# Minibinder variants against the flagellar basal body rod protein FlgB

Target, bacterial FlgB: MTDKTTAILEKMMDVASFRQKILASNIANVETPGYKAKDISFQKELNAAIEGSSNKKQGYEVFETTPTMINRDGNTVNIDTEMARVAENTLLHNTSAQLLAMNFRMIKDIIRGGR

Starting minibinder: MNPATTFRILLYAFGVEVADEETFAEYYDMFFEYLEENGIDPDGDDVDERYIAMVEFVMELAEELMRRRRRRRRRR

Modelled complex:
Amino acid sequence: MTDKTTAILEKMMDVASFRQKILASNIANVETPGYKAKDISFQKELNAAIEGSSNKKQGYEVFETTPTMINRDGNTVNIDTEMARVAENTLLHNTSAQLLAMNFRMIKDIIRGGR
Amino acid sequence: MNPATTFRILLYAFGVEVADEETFAEYYDMFFEYLEENGIDPDGDDVDERYIAMVEFVMELAEELMRRRRRRRRRR
Repeated sequence: MTDKTTAILEKMMDVASFRQKILASNIANVETPGYKAKDISFQKELNAAIEGSSNKKQGYEVFETTPTMINRDGNTVNIDTEMARVAENTLLHNTSAQLLAMNFRMIKDIIRGGR
Repeated sequence: MNPATTFRILLYAFGVEVADEETFAEYYDMFFEYLEENGIDPDGDDVDERYIAMVEFVMELAEELMRRRRRRRRRR
């Protein structure tokens, strides 16, 4: 119960929440000269949590994305790409929250003698 | 909450590549086999149990695929 599954679902929400901030910053800087769009690897951050809960690292590795376009001022933000990533990340976050709620309901039922 | 959509989200989150609909269907069929192996009714009333089993299945699938990739890359 407060086991690997709970920890992973909590991690999924944490990674999605942090990533949302990164994506929002990209969008806020769509017209900032020289700004480089950034992201994190959801899969790498989640896999690290799976392999070593006792070896959890603090902080996420933020990297510059591979440009889909480069504006004249060196800005690499593609607003359409960033909006698609936001939508994907929002769905992931909401799904993680729902799964975590389901997990807590199962734990509560077990305590009360439910399966 | 849509089970197929949730399954796709979990596959993405754990880094399981899904190149086409045939691959998705294959993994989804394996999930239903996993439910049967664990005595979980895919049409039963315990929705929470099925979704948590889905999370656990995808975690196990991702670990197995990573093990297979390591074996292929370590050729002797």

All structures and binding outcomes here were estimated computationally, and none was measured.

## Tyr51→Ser

The starting design was the first template, meaning the best design so far. Its Tyr51, in helix 3, packed against target Leu99 and Met102. With serine there, predicted binding dropped, and the template was kept. Ser51 reached Met102 but not Leu99, probably being too small and polar to cover this hydrophobic patch.

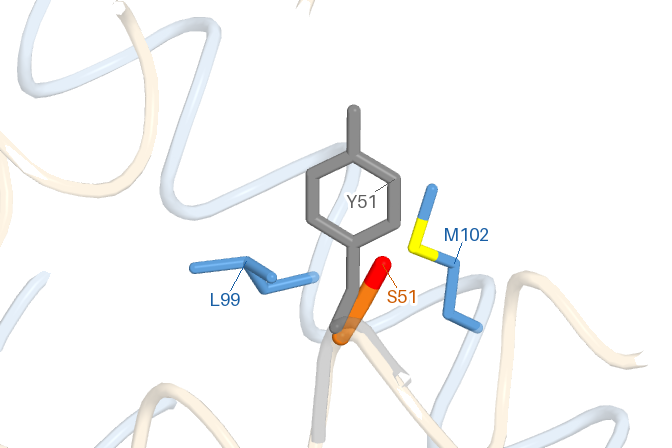
Tyr51→Ser near target Leu99 and Met102, with the old side chain in gray, the new one in orange and target residues in blue. The close-ups each come from a single predicted structure, whose polar contacts are dashed; the text follows the consensus of the predictions, so the two can differ.

## Leu10→Ala + Ile52→Leu + Met59→Asp + Glu63→Leu

Leu10, in helix 1, touched target Met12. In helix 3, Ile52 met target Asn103 and Met106, Met59 met Ile8, and Glu63 formed a salt bridge with Lys4. The computed verdict was strongly unfavorable, and the variant was dropped. No reliable bound arrangement emerged. Lost hydrophobic packing and a lost charge pair are plausible causes, but could not be separated.

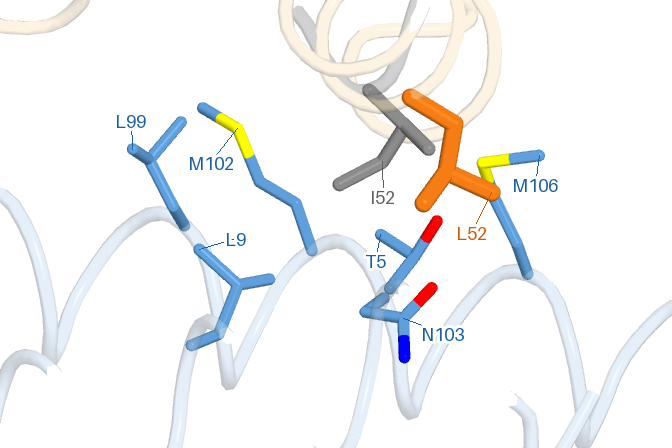
Ile52→Leu, overlaid on the earlier design's pose, near target Leu99, Met102, Asn103 and Met106.

## Phe14→Ile

Phe14, in helix 1, lay against target Ile8, Leu46 and Ile50. The variant was predicted to bind more strongly and became the template. Ile14 gave up that packing and made a backbone hydrogen bond to target Asn47, while binder Glu56 lost its hydrogen bond to target Thr5. The smaller side chain may have let the helix settle more comfortably.

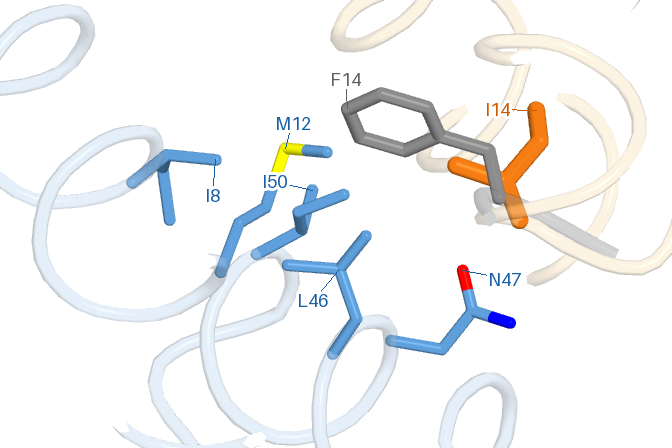
Phe14→Ile among target Ile8, Met12, Leu46, Asn47 and Ile50.

## Leu65→His

Leu65, in helix 3, had no consistent contact with the target. Histidine left the modelled hold about as it was and was not adopted. It made no lasting contact either, which likely explains the tolerance.

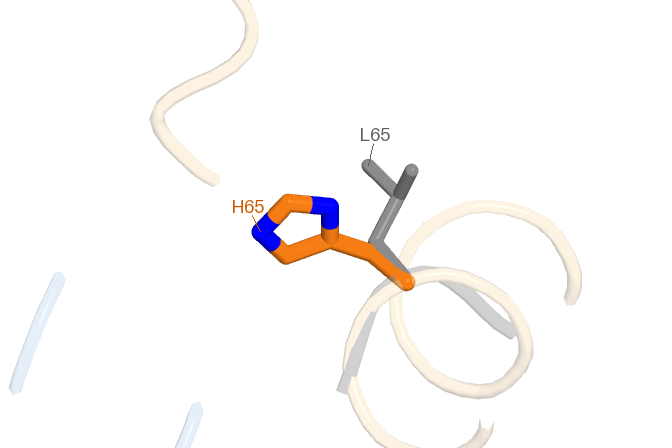
Leu65→His, with no target residue close enough to be drawn.

## Leu10→Tyr + Ile52→Phe + Ala62→Tyr + Glu63→Val

In the template, Leu10 touched target Met12 and Leu99, and Ile52 touched Met102, Asn103 and Met106. Ala62 and Glu63 both met target Ile50, and Glu63 also paired with Lys4. Expected binding was far weaker, so the template stayed. The variant found no dependable placement on the target. Three new aromatic rings may have crowded the interface, and valine could not form the salt bridge.

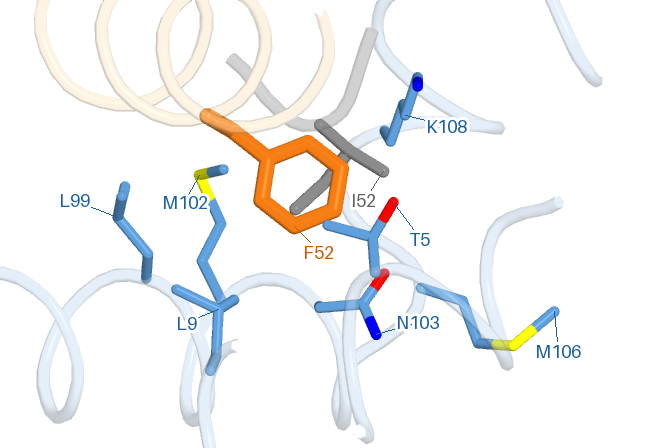
Ile52→Phe near target Leu99, Met102, Asn103 and Met106.

## Ala13→Phe

Ala13, in helix 1, rested on target Phe42. With phenylalanine, the modelled interaction was heavily disfavored, and the substitution was discarded. Phe13 reached target Met12, Leu46 and Leu92 as well as Phe42. Despite the added contacts, the rigid ring probably fitted this recess poorly.

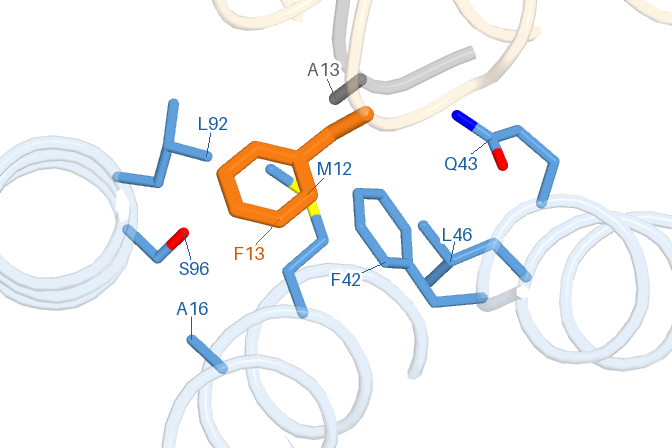
Ala13→Phe among target Met12, Phe42, Leu46 and Leu92.

## Met1→Leu + Ile9→Leu + Ile14→Val + Asp48→Ile

Binder Met1, in the N-terminal loop, touched target Gln98, Leu99 and Met102, and Ile9 touched Leu91 and Thr95. Ile14 bonded to target Asn47, while Asp48 met Met102 and paired with Arg105. Predicted binding fell sharply, and none of the substitutions was kept. Leu1 lost target Leu99, binder Leu9 lost Thr95, and Val14 exchanged the hydrogen bond for packing on Ile50. Ile48 still touched Arg105 but could not complement its charge, one likely cost among several.

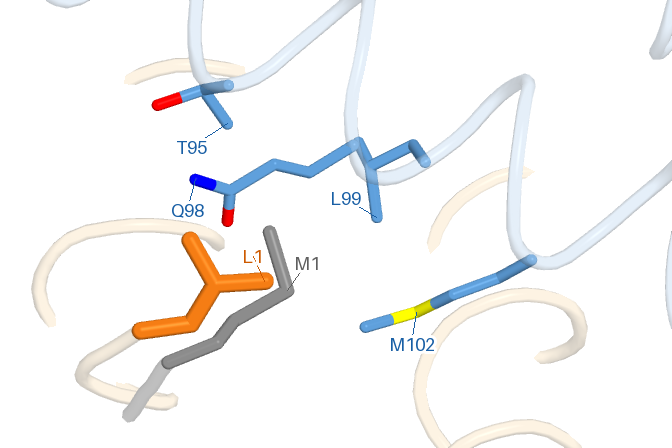
Met1→Leu near target Thr95, Gln98, Leu99 and Met102.

## Thr23→Gln + Ala53→Thr + Met59→Ile + Arg73→His

Of these residues, only Met59 steadily touched the target, at Lys4, Thr5 and Ile8. The computed call was favorable, and all four substitutions entered the template. Ile59 kept target Lys4 and Ile8, the other three stayed out of contact, and binder Glu49 gained packing on target Met106. A compact, branched side chain may suit the surface at Ile8, but Met59→Ile was not tested alone.

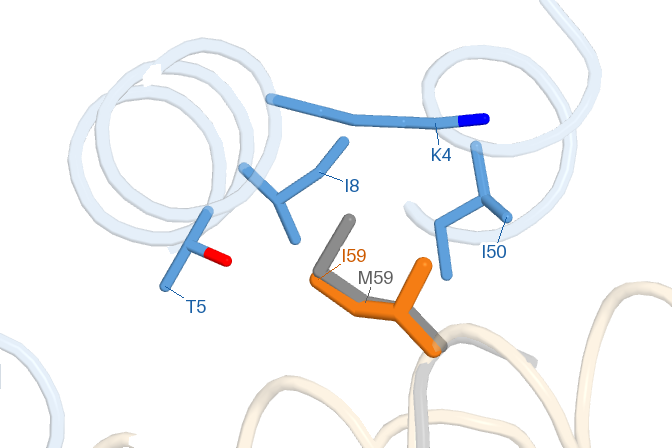
Met59→Ile near target Lys4, Thr5, Ile8 and Ile50.

## Glu56→Leu

Glu56, in helix 3, packed on target Thr5. The variant was predicted to bind much less strongly and was set aside. Leu56 only grazed Thr5, and contacts from binder Tyr12 to target Glu88, Ile14 to Asn47 and Ala62 to Ile50 disappeared. This exposed edge may prefer a polar residue, though the local contacts did not explain so large an effect.

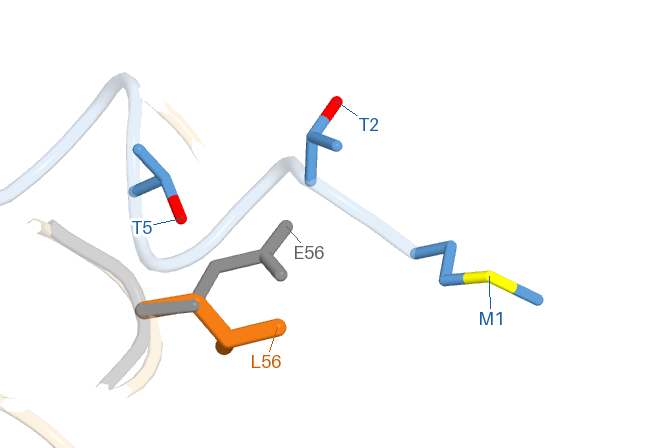
Glu56→Leu beside target Met1, Thr2 and Thr5.

## Tyr12→Met + Ile14→Gln + Glu49→Met + Glu60→Gly

Tyr12 made a backbone hydrogen bond to target Gln43, hydrogen-bonded to Glu88, and packed on Glu88 and Leu92. Ile14 bonded to target Asn47, Glu49 touched Met106, and Glu60 had no regular partner. The modelled hold became far looser, and the template was retained. Met49 kept Met106, but Met12 and Gln14 of the binder merely brushed the target. Losing their hydrogen bonds probably hurt, and glycine may have destabilized helix 3.

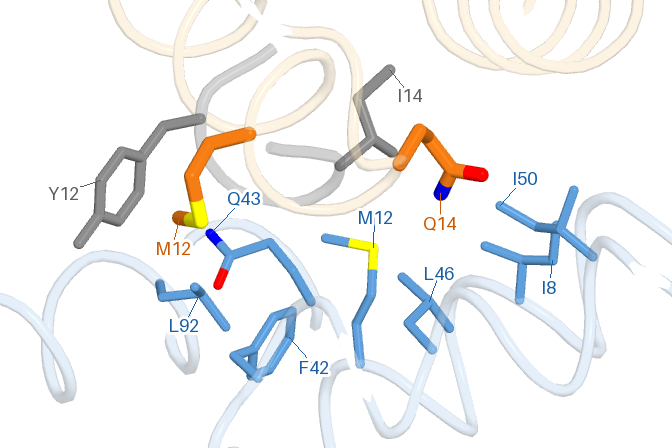
Ile14→Gln and Tyr12→Met near target Ile8, Met12, Gln43, Leu46, Ile50 and Leu92.

## Met66→Leu

Met66, in helix 3, lay on target Ile50 and Glu51. Expected binding was roughly on par with the template's, and methionine stayed. Leu66 kept only Glu51, suggesting that contact with Ile50 from this position mattered little.

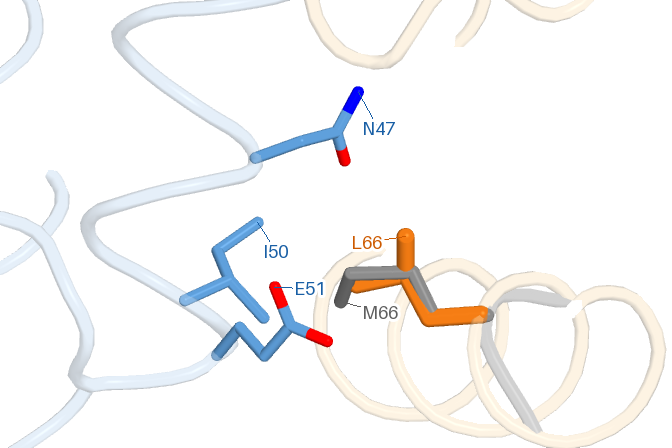
Met66→Leu near target Asn47, Ile50 and Glu51.

## Ile59→Gln

Ile59 packed on target Lys4 and Ile8. Glutamine strongly disfavored the predicted interaction and was not carried forward. It touched the same residues, so the difference probably lay in chemistry: an amide is a poor partner for Ile8 and the aliphatic stem of Lys4.

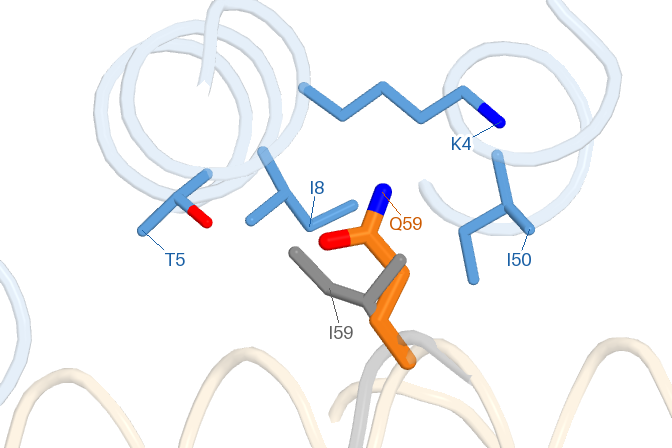
Ile59→Gln near target Lys4, Thr5, Ile8 and Ile50.

## Ile9→Leu + Ala13→Val + Ala62→Gly + Met66→Val

Ile9 touched target Thr95, Ala13 touched Phe42, Ala62 touched Ile50, and Met66 touched Ile50 and Glu51. Computed binding declined, leaving the template in place. Binder Leu9 and Val13 gained hydrophobic neighbors, but Gly62 and Val66 lost target Ile50, and Tyr12 lost Glu88. Glycine and valine also favor helices less than the residues they replaced, which may have contributed.

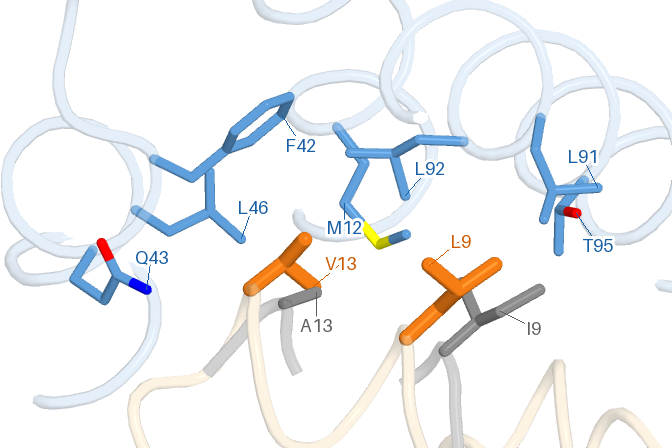
Ala13→Val and Ile9→Leu near target Met12, Phe42, Leu46, Leu91, Leu92 and Thr95.

## Asp48→Ala

Asp48, in helix 3, packed on target Met102 and formed a salt bridge with Arg105. The prediction for alanine was very unfavorable, and aspartate was kept. Ala48 touched Met102 and Met106, but the salt bridge was gone, as were contacts from binder Ala13 to target Phe42 and Ile14 to Asn47. The charge pair probably helped position the whole binder.

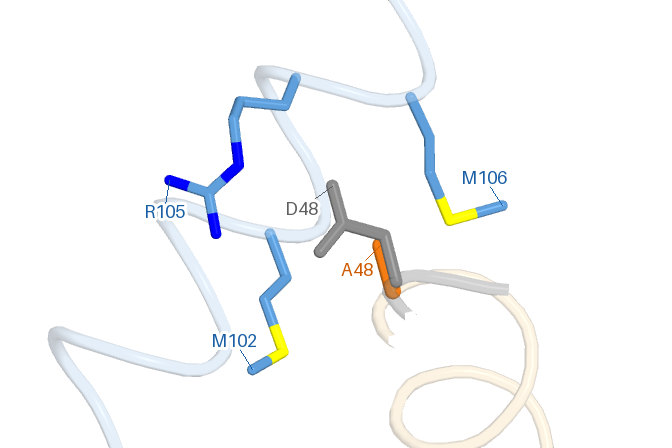
Asp48→Ala near target Met102, Arg105 and Met106.

## Met1→Leu + Tyr12→Leu + Val55→Leu + Met66→Ile

Binder Met1 touched target Gln98, Leu99 and Met102, and Tyr12 engaged Gln43, Glu88 and Leu92. Val55 met target Thr5, Leu9 and Leu99, and Met66 met Ile50 and Glu51. The variant was modelled as binding far less strongly and was discarded. Leu12 kept only packing on Glu88, and Ile66 only Glu51. Leu1, Leu55 and the unchanged Thr6 all lost target Leu99, so uncovering that residue may have been part of the cost.

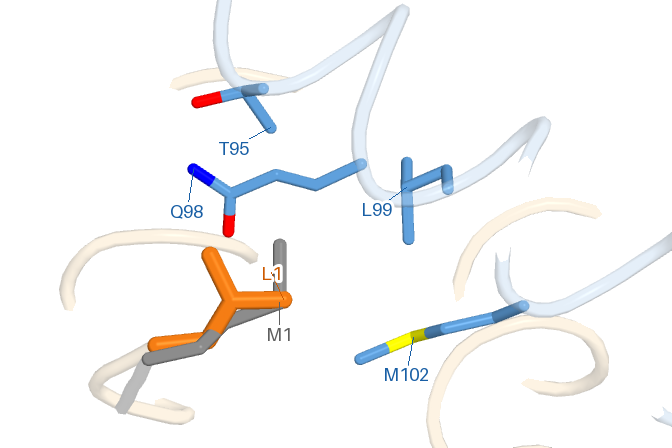
Met1→Leu beside target Thr95, Gln98, Leu99 and Met102.

## Ala13→Met + Ile14→Leu + Glu49→Ala + Leu65→His

Ala13 touched target Phe42, Ile14 bonded to Asn47, Glu49 touched Met106, and Leu65 had no stable contact. The predicted hold was about unchanged, and the template stood. Met13 added target Met12 and Leu92, Leu14 packed on Ile50, and Ala49 scarcely reached Met106. The hydrogen bonds to target Asn47 and Glu88 were lost, perhaps offset by the new packing. Flexible methionine may fit where phenylalanine did not.

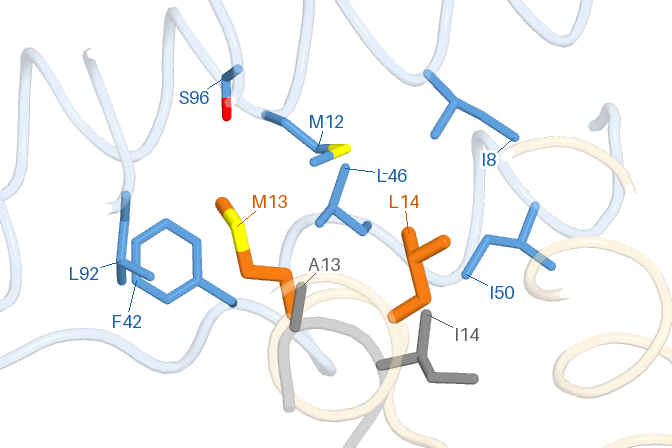
Ala13→Met and Ile14→Leu among target Ile8, Met12, Phe42, Leu46, Ile50 and Leu92.

## Final design

The best design carried Phe14→Ile + Thr23→Gln + Ala53→Thr + Met59→Ile + Arg73→His. It was predicted to bind far better than the starting design, with a confidently modelled interface.

Final sequence: MNPATTFRILLYAIGVEVADEEQFAEYYDMFFEYLEENGIDPDGDDVDERYITMVEFVIELAEELMRRRRRRHRRR

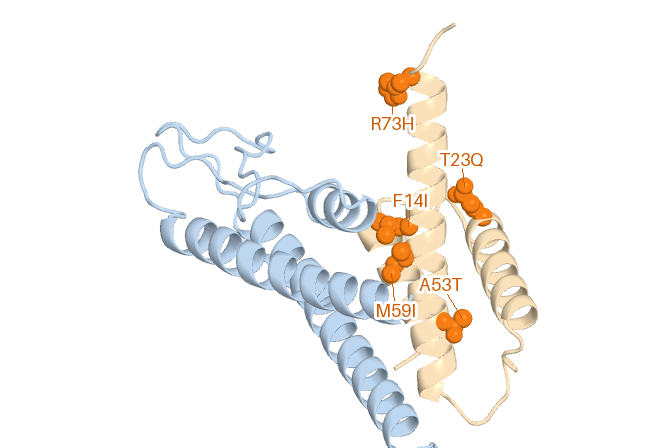
The final complex, with the target in pale blue, the binder in pale orange and side chains that differ from the start as orange spheres.

## What the predictions favor against FlgB

Binder helices 1 and 3 carried the interface. The predictions favored covering target Leu99 and Met102 with a large side chain such as Tyr51, supported by binder Met1, Leu10, Ile52 and Val55. They also favored an acid at 48 facing target Arg105, a hydrophobic residue at 59 against Ile8, and glutamate over leucine at 56. Isoleucine beat phenylalanine at 14, and alanine sufficed at 13. Tyr12 and Glu63, facing target Gln43 and Lys4 respectively, looked worth keeping, although they were only replaced in combinations. Positions 65 and 66 each tolerated a substitution.

The changes to avoid were an aromatic ring at 13, a polar residue at 59, a small polar one at 51 and loss of the charge at 48. Extra contacts alone did not ensure stronger predicted binding.